# Nanobody design against a Pseudomonas DUF2591 domain-containing protein

Target: MMRYQTVELNDLEGWWLDYVIAGEVCEYGTNVSWRPGGYGADLTISVRKGPWKKFSPSTLWADAGPLIEEFRISLKHFDQGGWEASLESGESFTHHFPLIAAMKVLAMSKDKDGFQIQMYS

Starting nanobody, numbered sequentially like the target: EVQLVESGGGLVQPGGSLRLSCAASGRSISSYHMGWFRQAPGQEREFVALIHRFRGRTDYSDSAKGRFTISRDNAKNTVYLQMNSLKPEDTGVYFCAALKSFVSPPDYWGQGTQVTVSS

Predicted complex (target, then binder):
Amino acid sequence: MMRYQTVELNDLEGWWLDYVIAGEVCEYGTNVSWRPGGYGADLTISVRKGPWKKFSPSTLWADAGPLIEEFRISLKHFDQGGWEASLESGESFTHHFPLIAAMKVLAMSKDKDGFQIQMYS
Amino acid sequence: EVQLVESGGGLVQPGGSLRLSCAASGRSISSYHMGWFRQAPGQEREFVALIHRFRGRTDYSDSAKGRFTISRDNAKNTVYLQMNSLKPEDTGVYFCAALKSFVSPPDYWGQGTQVTVSS
Repeated sequence: MMRYQTVELNDLEGWWLDYVIAGEVCEYGTNVSWRPGGYGADLTISVRKGPWKKFSPSTLWADAGPLIEEFRISLKHFDQGGWEASLESGESFTHHFPLIAAMKVLAMSKDKDGFQIQMYS
Repeated sequence: EVQLVESGGGLVQPGGSLRLSCAASGRSISSYHMGWFRQAPGQEREFVALIHRFRGRTDYSDSAKGRFTISRDNAKNTVYLQMNSLKPEDTGVYFCAALKSFVSPPDYWGQGTQVTVSS
């Protein structure tokens, strides 16, 4: 049985952030899954019944790089060790880790309803 | 919260063209991925085309590729589907949809507009 939990942008962490990004960038009809019982949940996706693969743009440059390029996400390092990610439209987000900043700014929405995370029942 | 009203359907001969429009109200479509789905009698709704809320990234079903073009005009709060080279198998009710996420079912649907391709 499926249910959803609503989460605010600042509370998106780990595979929850990756799940939200999948909803923003994957092809329609992409299936998502995570494996219970492992150390640290990993999000996996399957495009149109293709092979399942890990999807972790918040931690893996290989997953994030194409998104940074496609959505023209700018990254700026500060002298104090933080990162600011920004979009051409003006949104920005600051985080200690650059990929988290980048994925958070990509996840931002002008609709303040929060983010729905699919939960297994 | 978002109301979607389709228009532009009708009867057309094979090889013809139609342009569908989807007027949205209640909220700006700039916050949603927008799509077109269709349903033939006795069939489930099937995906036709999607346009991303960012940068106009598009995705098409295999049957639509090369013949249909989805576009959006955020200033008019309207989404379009240009359908060219229409075939009898394109016949059905076409629905506009608004999506918060590509990995979940569409959140809002229009009432549909009939497209009939017949010689």

All structures and binding changes described here came from computation, not from experiment.

## Round 1: Val103 to Ile, Ser104 to Glu

Taken together, these CDR3 swaps were predicted to tighten binding. Ile103 kept valine's contacts with target Tyr19, Ala22, Gly23 and Val32. Ser104 had only grazed the target, whereas the longer glutamate hydrogen-bonded to target Tyr4 and Tyr19, a plausible source of the gain. The variant became the parent sequence.

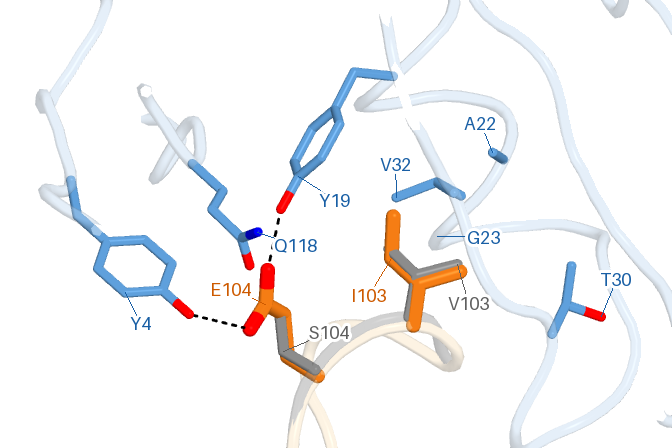
Val103 to Ile and Ser104 to Glu near target Tyr4 and Tyr19, with old side chains gray, new ones orange and target residues blue. Dashes in these pictures mark polar contacts in a single prediction; the description keeps to bonds found in a majority of the models.

## Round 2: Arg53 to Tyr, Phe102 to Met, Ile103 to Thr, Pro106 to Tyr

Predicted affinity fell sharply. In CDR2, Arg53 had formed a salt bridge with target Glu24 and a hydrogen bond to the target's Met108 backbone; neutral tyrosine merely rested against target Lys110. Met102 lost a backbone bond to target Gly29, the more polar Thr103 lost touch with target Ala22, and Tyr106 found no steady partner.

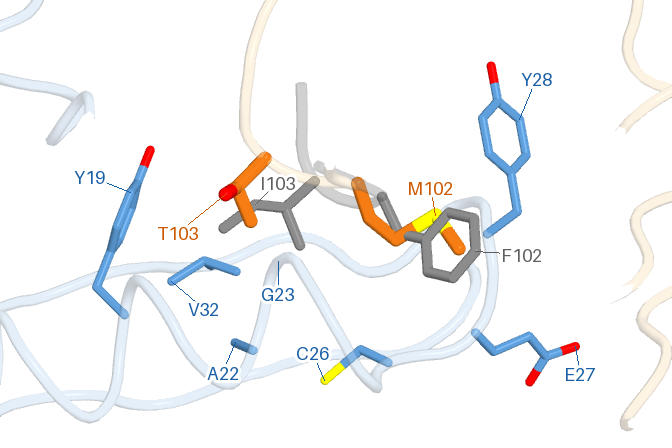
Phe102 to Met and Ile103 to Thr near target Tyr19, Gly23 and Tyr28.

## Round 3: Arg53 to Glu, Phe54 to Ile, Arg57 to Leu, Phe102 to Trp

These swaps seemed to hurt badly in the model, which found no reliable binding orientation. The parent's Arg53 and Arg57 had paired with target Glu24 and Glu70, so removing both positive charges and adding a negative one probably suited this acidic surface poorly. The effects of Ile54 and Trp102 could not be separated out.

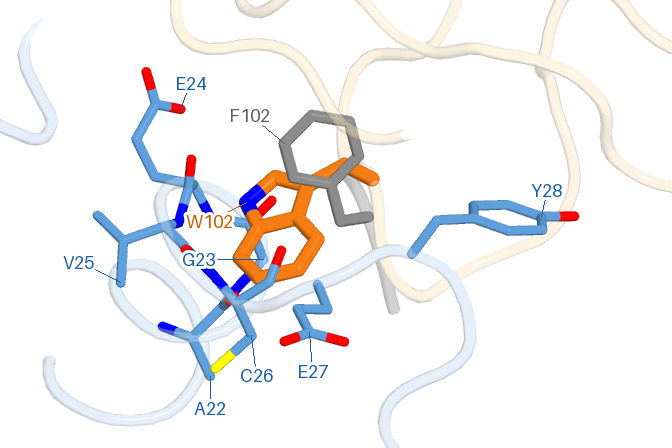
Phe102 to Trp near target Gly23 to Tyr28, with the variant laid onto the earlier design's pose.

## Round 4: Arg53 to Trp, Ser101 to Asp

The computed effect was strongly unfavorable, and the binder's placement became uncertain. Tryptophan could not reproduce Arg53's salt bridge. In CDR3, Ser101 had sat against target Gly23, so aspartate may have brought unwelcome charge near target Glu24.

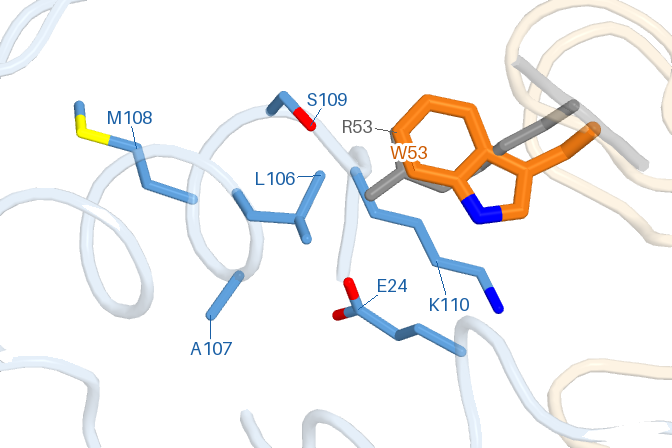
Arg53 to Trp near target Glu24 and Met108.

## Round 5: His33 to Phe, Arg55 to Asn, Phe102 to Arg, Ile103 to Val

This variant was expected to bind less tightly than the parent sequence. Arg102 gained hydrogen bonds to the target's Glu24, Val25 and Cys26 backbone but gave up phenylalanine's packing on target Tyr28. Asn55 traded a salt bridge with target Glu88 for a hydrogen bond to target Glu70. Phe33 leaned on target Glu24, and Val103 kept isoleucine's partners. The new hydrogen bonds apparently did not cover the losses.

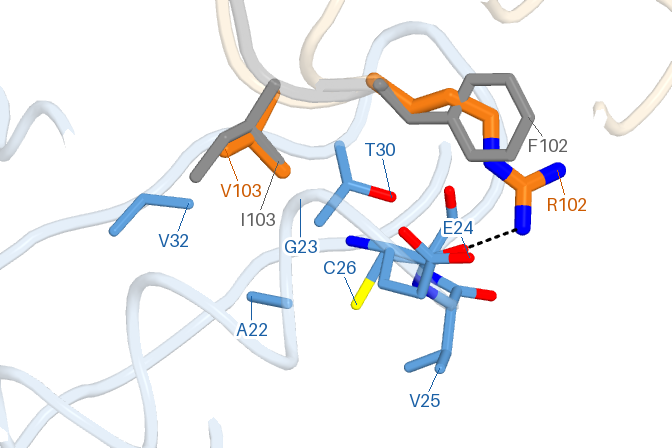
Phe102 to Arg and Ile103 to Val near target Gly23, Cys26 and Val32.

## Round 6: Arg27 to Tyr, Asp59 to Tyr

Modelled affinity decreased. Tyr59 removed a like-charge pairing with target Glu27, packed against that residue and bonded to the target's Val25 backbone. In CDR1, however, Tyr27 made no lasting contact where arginine had bridged to target Asp111 and Asp113, the likelier cost.

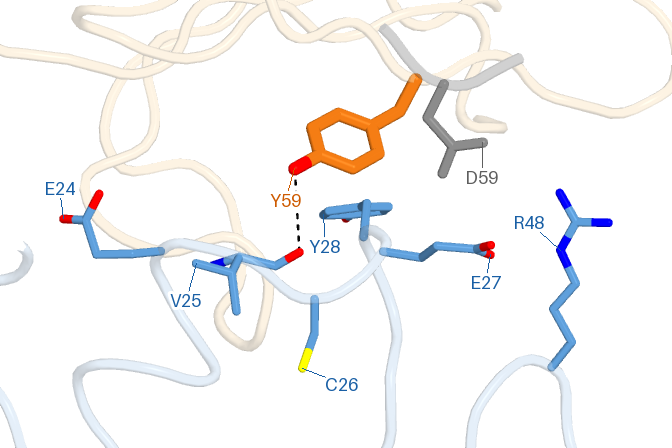
Asp59 to Tyr near target Val25 and Glu27.

## Round 7: Tyr32 to Pro, Glu104 to Asp

The pair seemed to hurt predicted binding. Proline dropped Tyr32's hydrogen bond from CDR1 to target Asp111, and the binder's Arg27 lost its bridge to target Asp113. The shorter Asp104 still bonded to target Tyr4 and Tyr19 but no longer packed on Tyr4. Either swap could have been responsible.

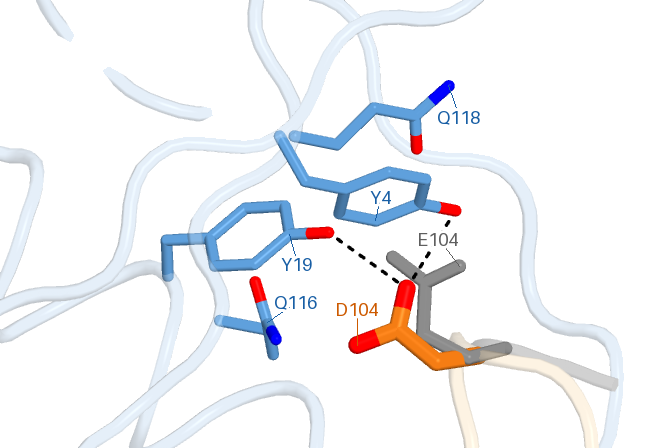
Glu104 to Asp near target Tyr4 and Tyr19.

## Round 8: Arg57 to Tyr, Lys100 to Ile

The prediction was strongly unfavorable, with no dependable model of the complex. Arg57 had engaged target Glu70 and the target's Val25 backbone, while Lys100 in CDR3 had paired with target Asp113. Neutralizing both removed two salt bridges at once, which may explain the drop.

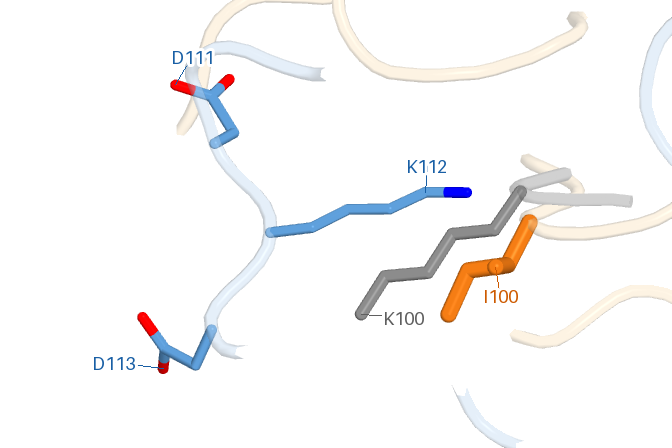
Lys100 to Ile near target Asp111, Lys112 and Asp113.

## Round 9: Ser31 to Gly, Phe54 to Tyr, Asp59 to Tyr, Ser101 to Arg

This variant was predicted to bind far less tightly than the parent sequence, and could not be placed with confidence. Arginine may have been too large for Ser101's spot against target Gly23, and Tyr54 added a hydroxyl where phenylalanine had met target Phe71 and Leu106. Neither explanation could be checked without a trustworthy structure.

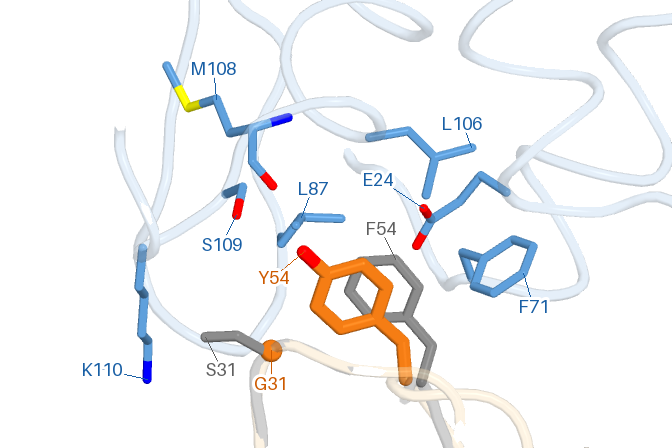
Phe54 to Tyr and Ser31 to Gly near target Phe71, Leu106 and Lys110, with the variant laid onto the earlier design's pose.

## Round 10: Arg53 to Ala, Phe54 to Met

Computed affinity dropped steeply. Met54 preserved the hydrophobic contacts with target Phe71 and Leu106, but Ala53 lost both the salt bridge to target Glu24 and the bond to the target's Met108 backbone. That pointed to the missing arginine as the main cause, although it was not swapped alone.

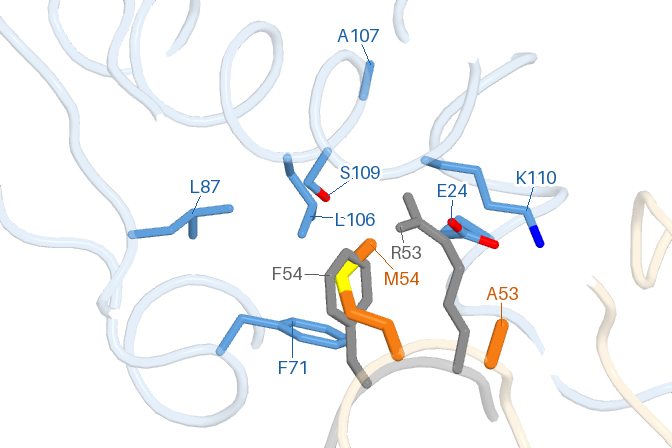
Phe54 to Met and Arg53 to Ala near target Glu24, Phe71 and Leu106.

## Round 11: Lys100 to Arg, Phe102 to Val

These swaps seemed to help greatly in the model. Val102 kept the backbone bond to target Gly23 and packed on target Gly23, Cys26 and Tyr28. Arg100 gave up lysine's salt bridge with target Asp113 and made only glancing contacts. Nearby, the binder's His33 gained a bond to the target's Gly23 backbone. The smaller valine may have let the loops settle closer, though the contacts did not fully explain so large a gain. The variant became the parent sequence.

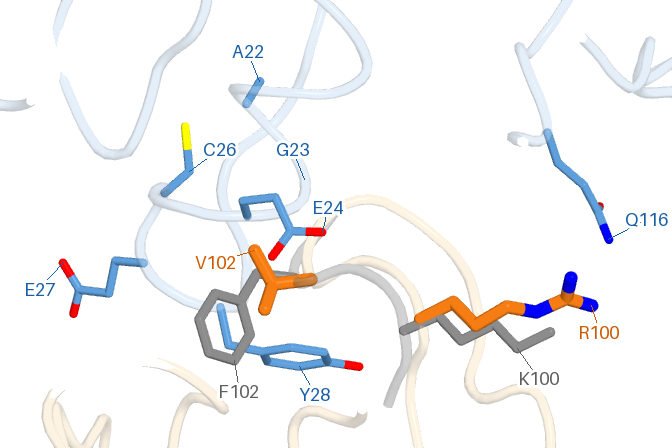
Phe102 to Val and Lys100 to Arg near target Gly23, Cys26 and Tyr28.

## Round 12: His33 to Tyr, Leu50 to Val, Arg55 to Gln, Val102 to Tyr

The modelled effect was strongly unfavorable, and no convincing binding arrangement emerged. His33 and Val102 had both contacted target Gly23, so two larger rings may have crowded that helix. Val50 also shortened a side chain that had reached target Tyr28, and Gln55 removed a charge near target Glu70 and Arg72.

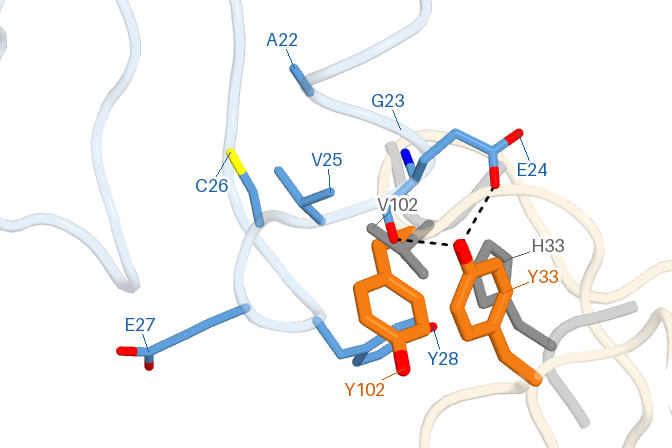
Val102 to Tyr and His33 to Tyr near target Gly23, Glu24 and Tyr28.

## Round 13: Arg27 to Lys, His52 to Trp, Arg53 to Lys, Glu104 to Ile

Much weaker binding than the parent's was predicted. Both lysines kept salt bridges, but Lys27 lost the bond to the target's Asp111 backbone, and Lys53 traded bonds to the target's Leu106 and Met108 backbone for one to Lys110. Trp52 kept histidine's bond to target Glu24. Ile104 packed on target Tyr4 and Tyr19 but could not hydrogen-bond to them. Preserving salt bridges and packing apparently was not enough.

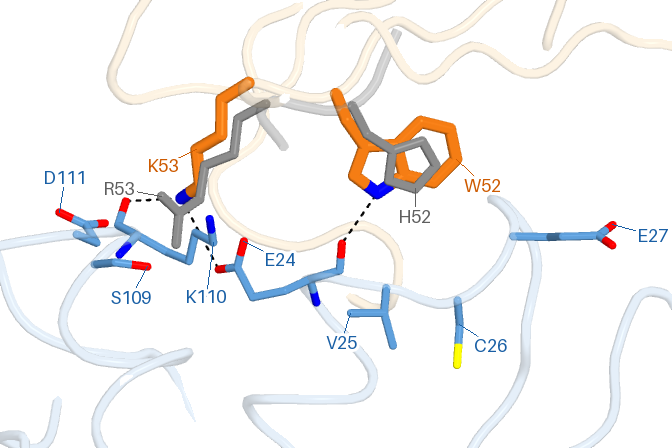
Arg53 to Lys and His52 to Trp near target Glu24, Glu27 and Lys110.

## Round 14: Ser31 to Asp, Phe54 to Leu, Arg55 to Gly, Arg100 to Lys

Predicted affinity was roughly maintained. Asp31 lost serine's bonds to target Ser109 and Asp111, Leu54 packed only on target Phe71, and Gly55 barely reached the target. Lys100 restored the bridge to target Asp113, perhaps offsetting those losses. The parent sequence was kept.

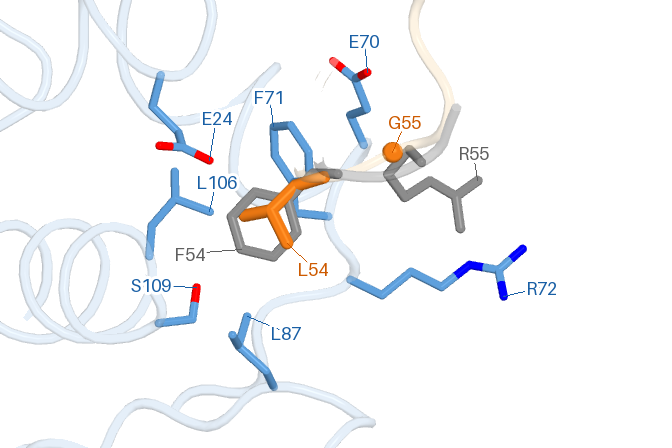
Phe54 to Leu and Arg55 to Gly near target Glu70, Phe71 and Leu106.

## Round 15: His33 to Trp, Arg53 to Tyr

The pair seemed to hurt computed binding severely. Trp33 still lay against target Glu24 but lost histidine's hydrogen bonds to it and to target Gly23. Tyr53 offered Glu24 a hydrogen bond in place of a salt bridge and let go of the target's Leu106 and Met108 backbone. Large rings appeared to be poor substitutes around this carboxylate.

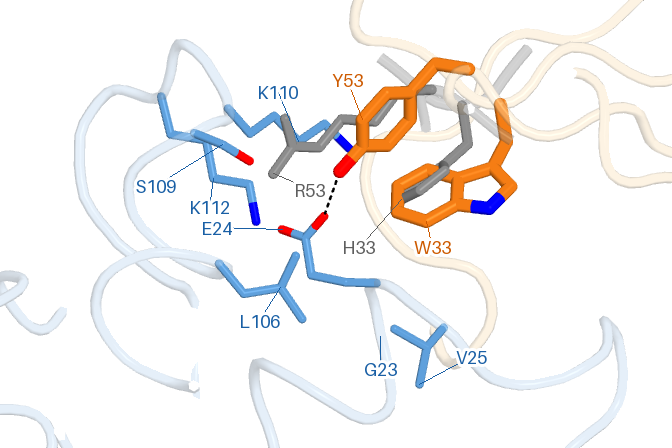
Arg53 to Tyr and His33 to Trp near target Gly23, Glu24 and Lys110.

## Round 16: His52 to Arg, Phe54 to His, Arg55 to Lys, Leu99 to Ile

The predicted effect was favorable. In CDR2, His52 had bonded to the backbone of target Glu24 alone; arginine also reached that of Val25 and Cys26 and packed on target Phe71. Its charge and several donors plausibly suited the carbonyls at this helix end. His54 kept ring contacts with target Phe71 and Leu106 and added a bond to the latter's backbone. Lys55 made little contact, and Ile99 stayed on target Tyr28. All four swaps entered the parent sequence.

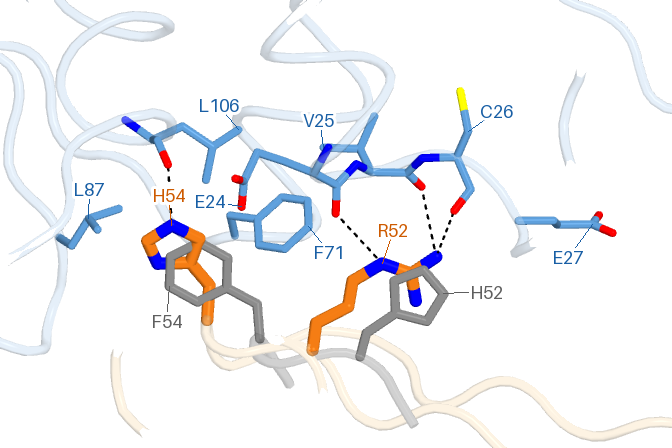
Phe54 to His and His52 to Arg near target Glu24, Cys26, Phe71 and Leu106.

## Round 17: Arg27 to Ser, His54 to Tyr, Arg57 to Lys, Ile99 to Phe

This variant was expected to bind less tightly than the parent sequence. Ser27 lost the salt bridge to target Asp111, and Tyr54 lost both contacts with target Leu106. Lys57 still paired with target Glu70 but no longer bonded to the target's Val25 backbone, while Phe99 stayed on target Tyr28. The cost may have been spread over several positions.

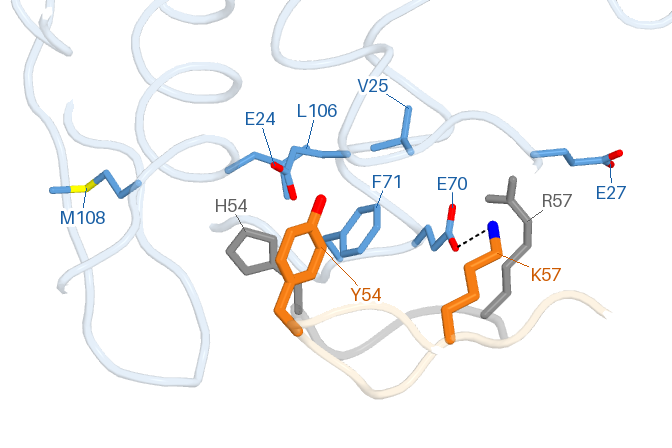
His54 to Tyr and Arg57 to Lys near target Val25, Glu70 and Leu106.

## Round 18: Ser31 to Asp, Arg52 to Asn, His54 to Leu, Glu104 to Pro

Modelled affinity decreased sharply. The shorter Asn52 reached only the backbone of target Glu24, Leu54 lost target Leu106, and Asp31 lost the bond to target Ser109. Pro104 abandoned target Tyr4 and Tyr19 for Tyr28 and Gly29. Since Asp31 and Leu54 had been tolerated in round 14, positions 52 and 104 were the likelier causes.

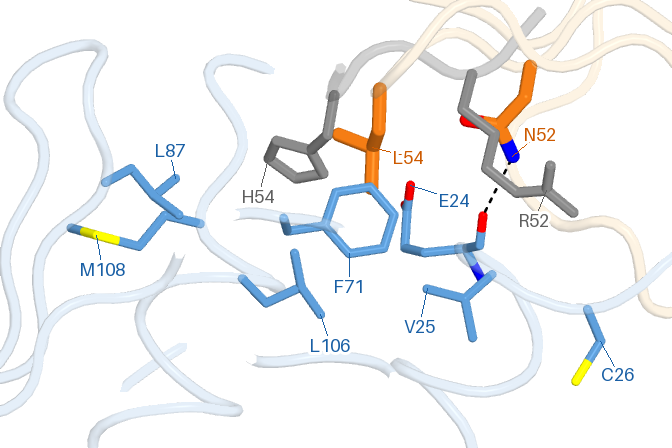
His54 to Leu and Arg52 to Asn near target Glu24, Phe71 and Leu106.

## The resulting design

The best design came from round 16 and carried the swaps of rounds 1, 11 and 16. It was predicted to bind far better than the starting nanobody, with a confidently modelled interface.

Final sequence: EVQLVESGGGLVQPGGSLRLSCAASGRSISSYHMGWFRQAPGQEREFVALIRRHKGRTDYSDSAKGRFTISRDNAKNTVYLQMNSLKPEDTGVYFCAAIRSVIEPPDYWGQGTQVTVSS

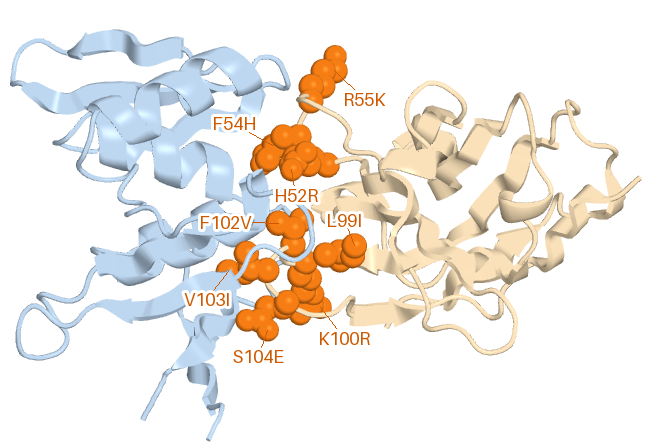
The final complex, with the target pale blue, the binder pale orange and side chains that differ from the start as orange spheres.

## What the target wants from a binder

The predictions favored arginines at binder positions 52, 53 and 57, where they met target Glu24, Glu70 and nearby backbone groups, and at 27, facing target Asp111. Every variant lacking Arg53 fared far worse, even with lysine in its place. Histidine suited position 33, against target Glu24, and position 54, against target Phe71 and Leu106. Position 55 appeared more tolerant.

In CDR3, the predictions favored a compact valine at 102, a branched hydrophobic residue at 103 against the target's Tyr19 to Gly23 helix, and glutamate at 104 for target Tyr4 and Tyr19. Framework Phe37 and Phe47, together with Ile99, Val102 and Pro106, surrounded target Tyr28.

The predictions argued against removing those arginines, putting larger rings at 33 or 102, placing charge at 101, or giving up the hydrogen bonds at 104. Because swaps always came in groups, each single-position preference remained an inference.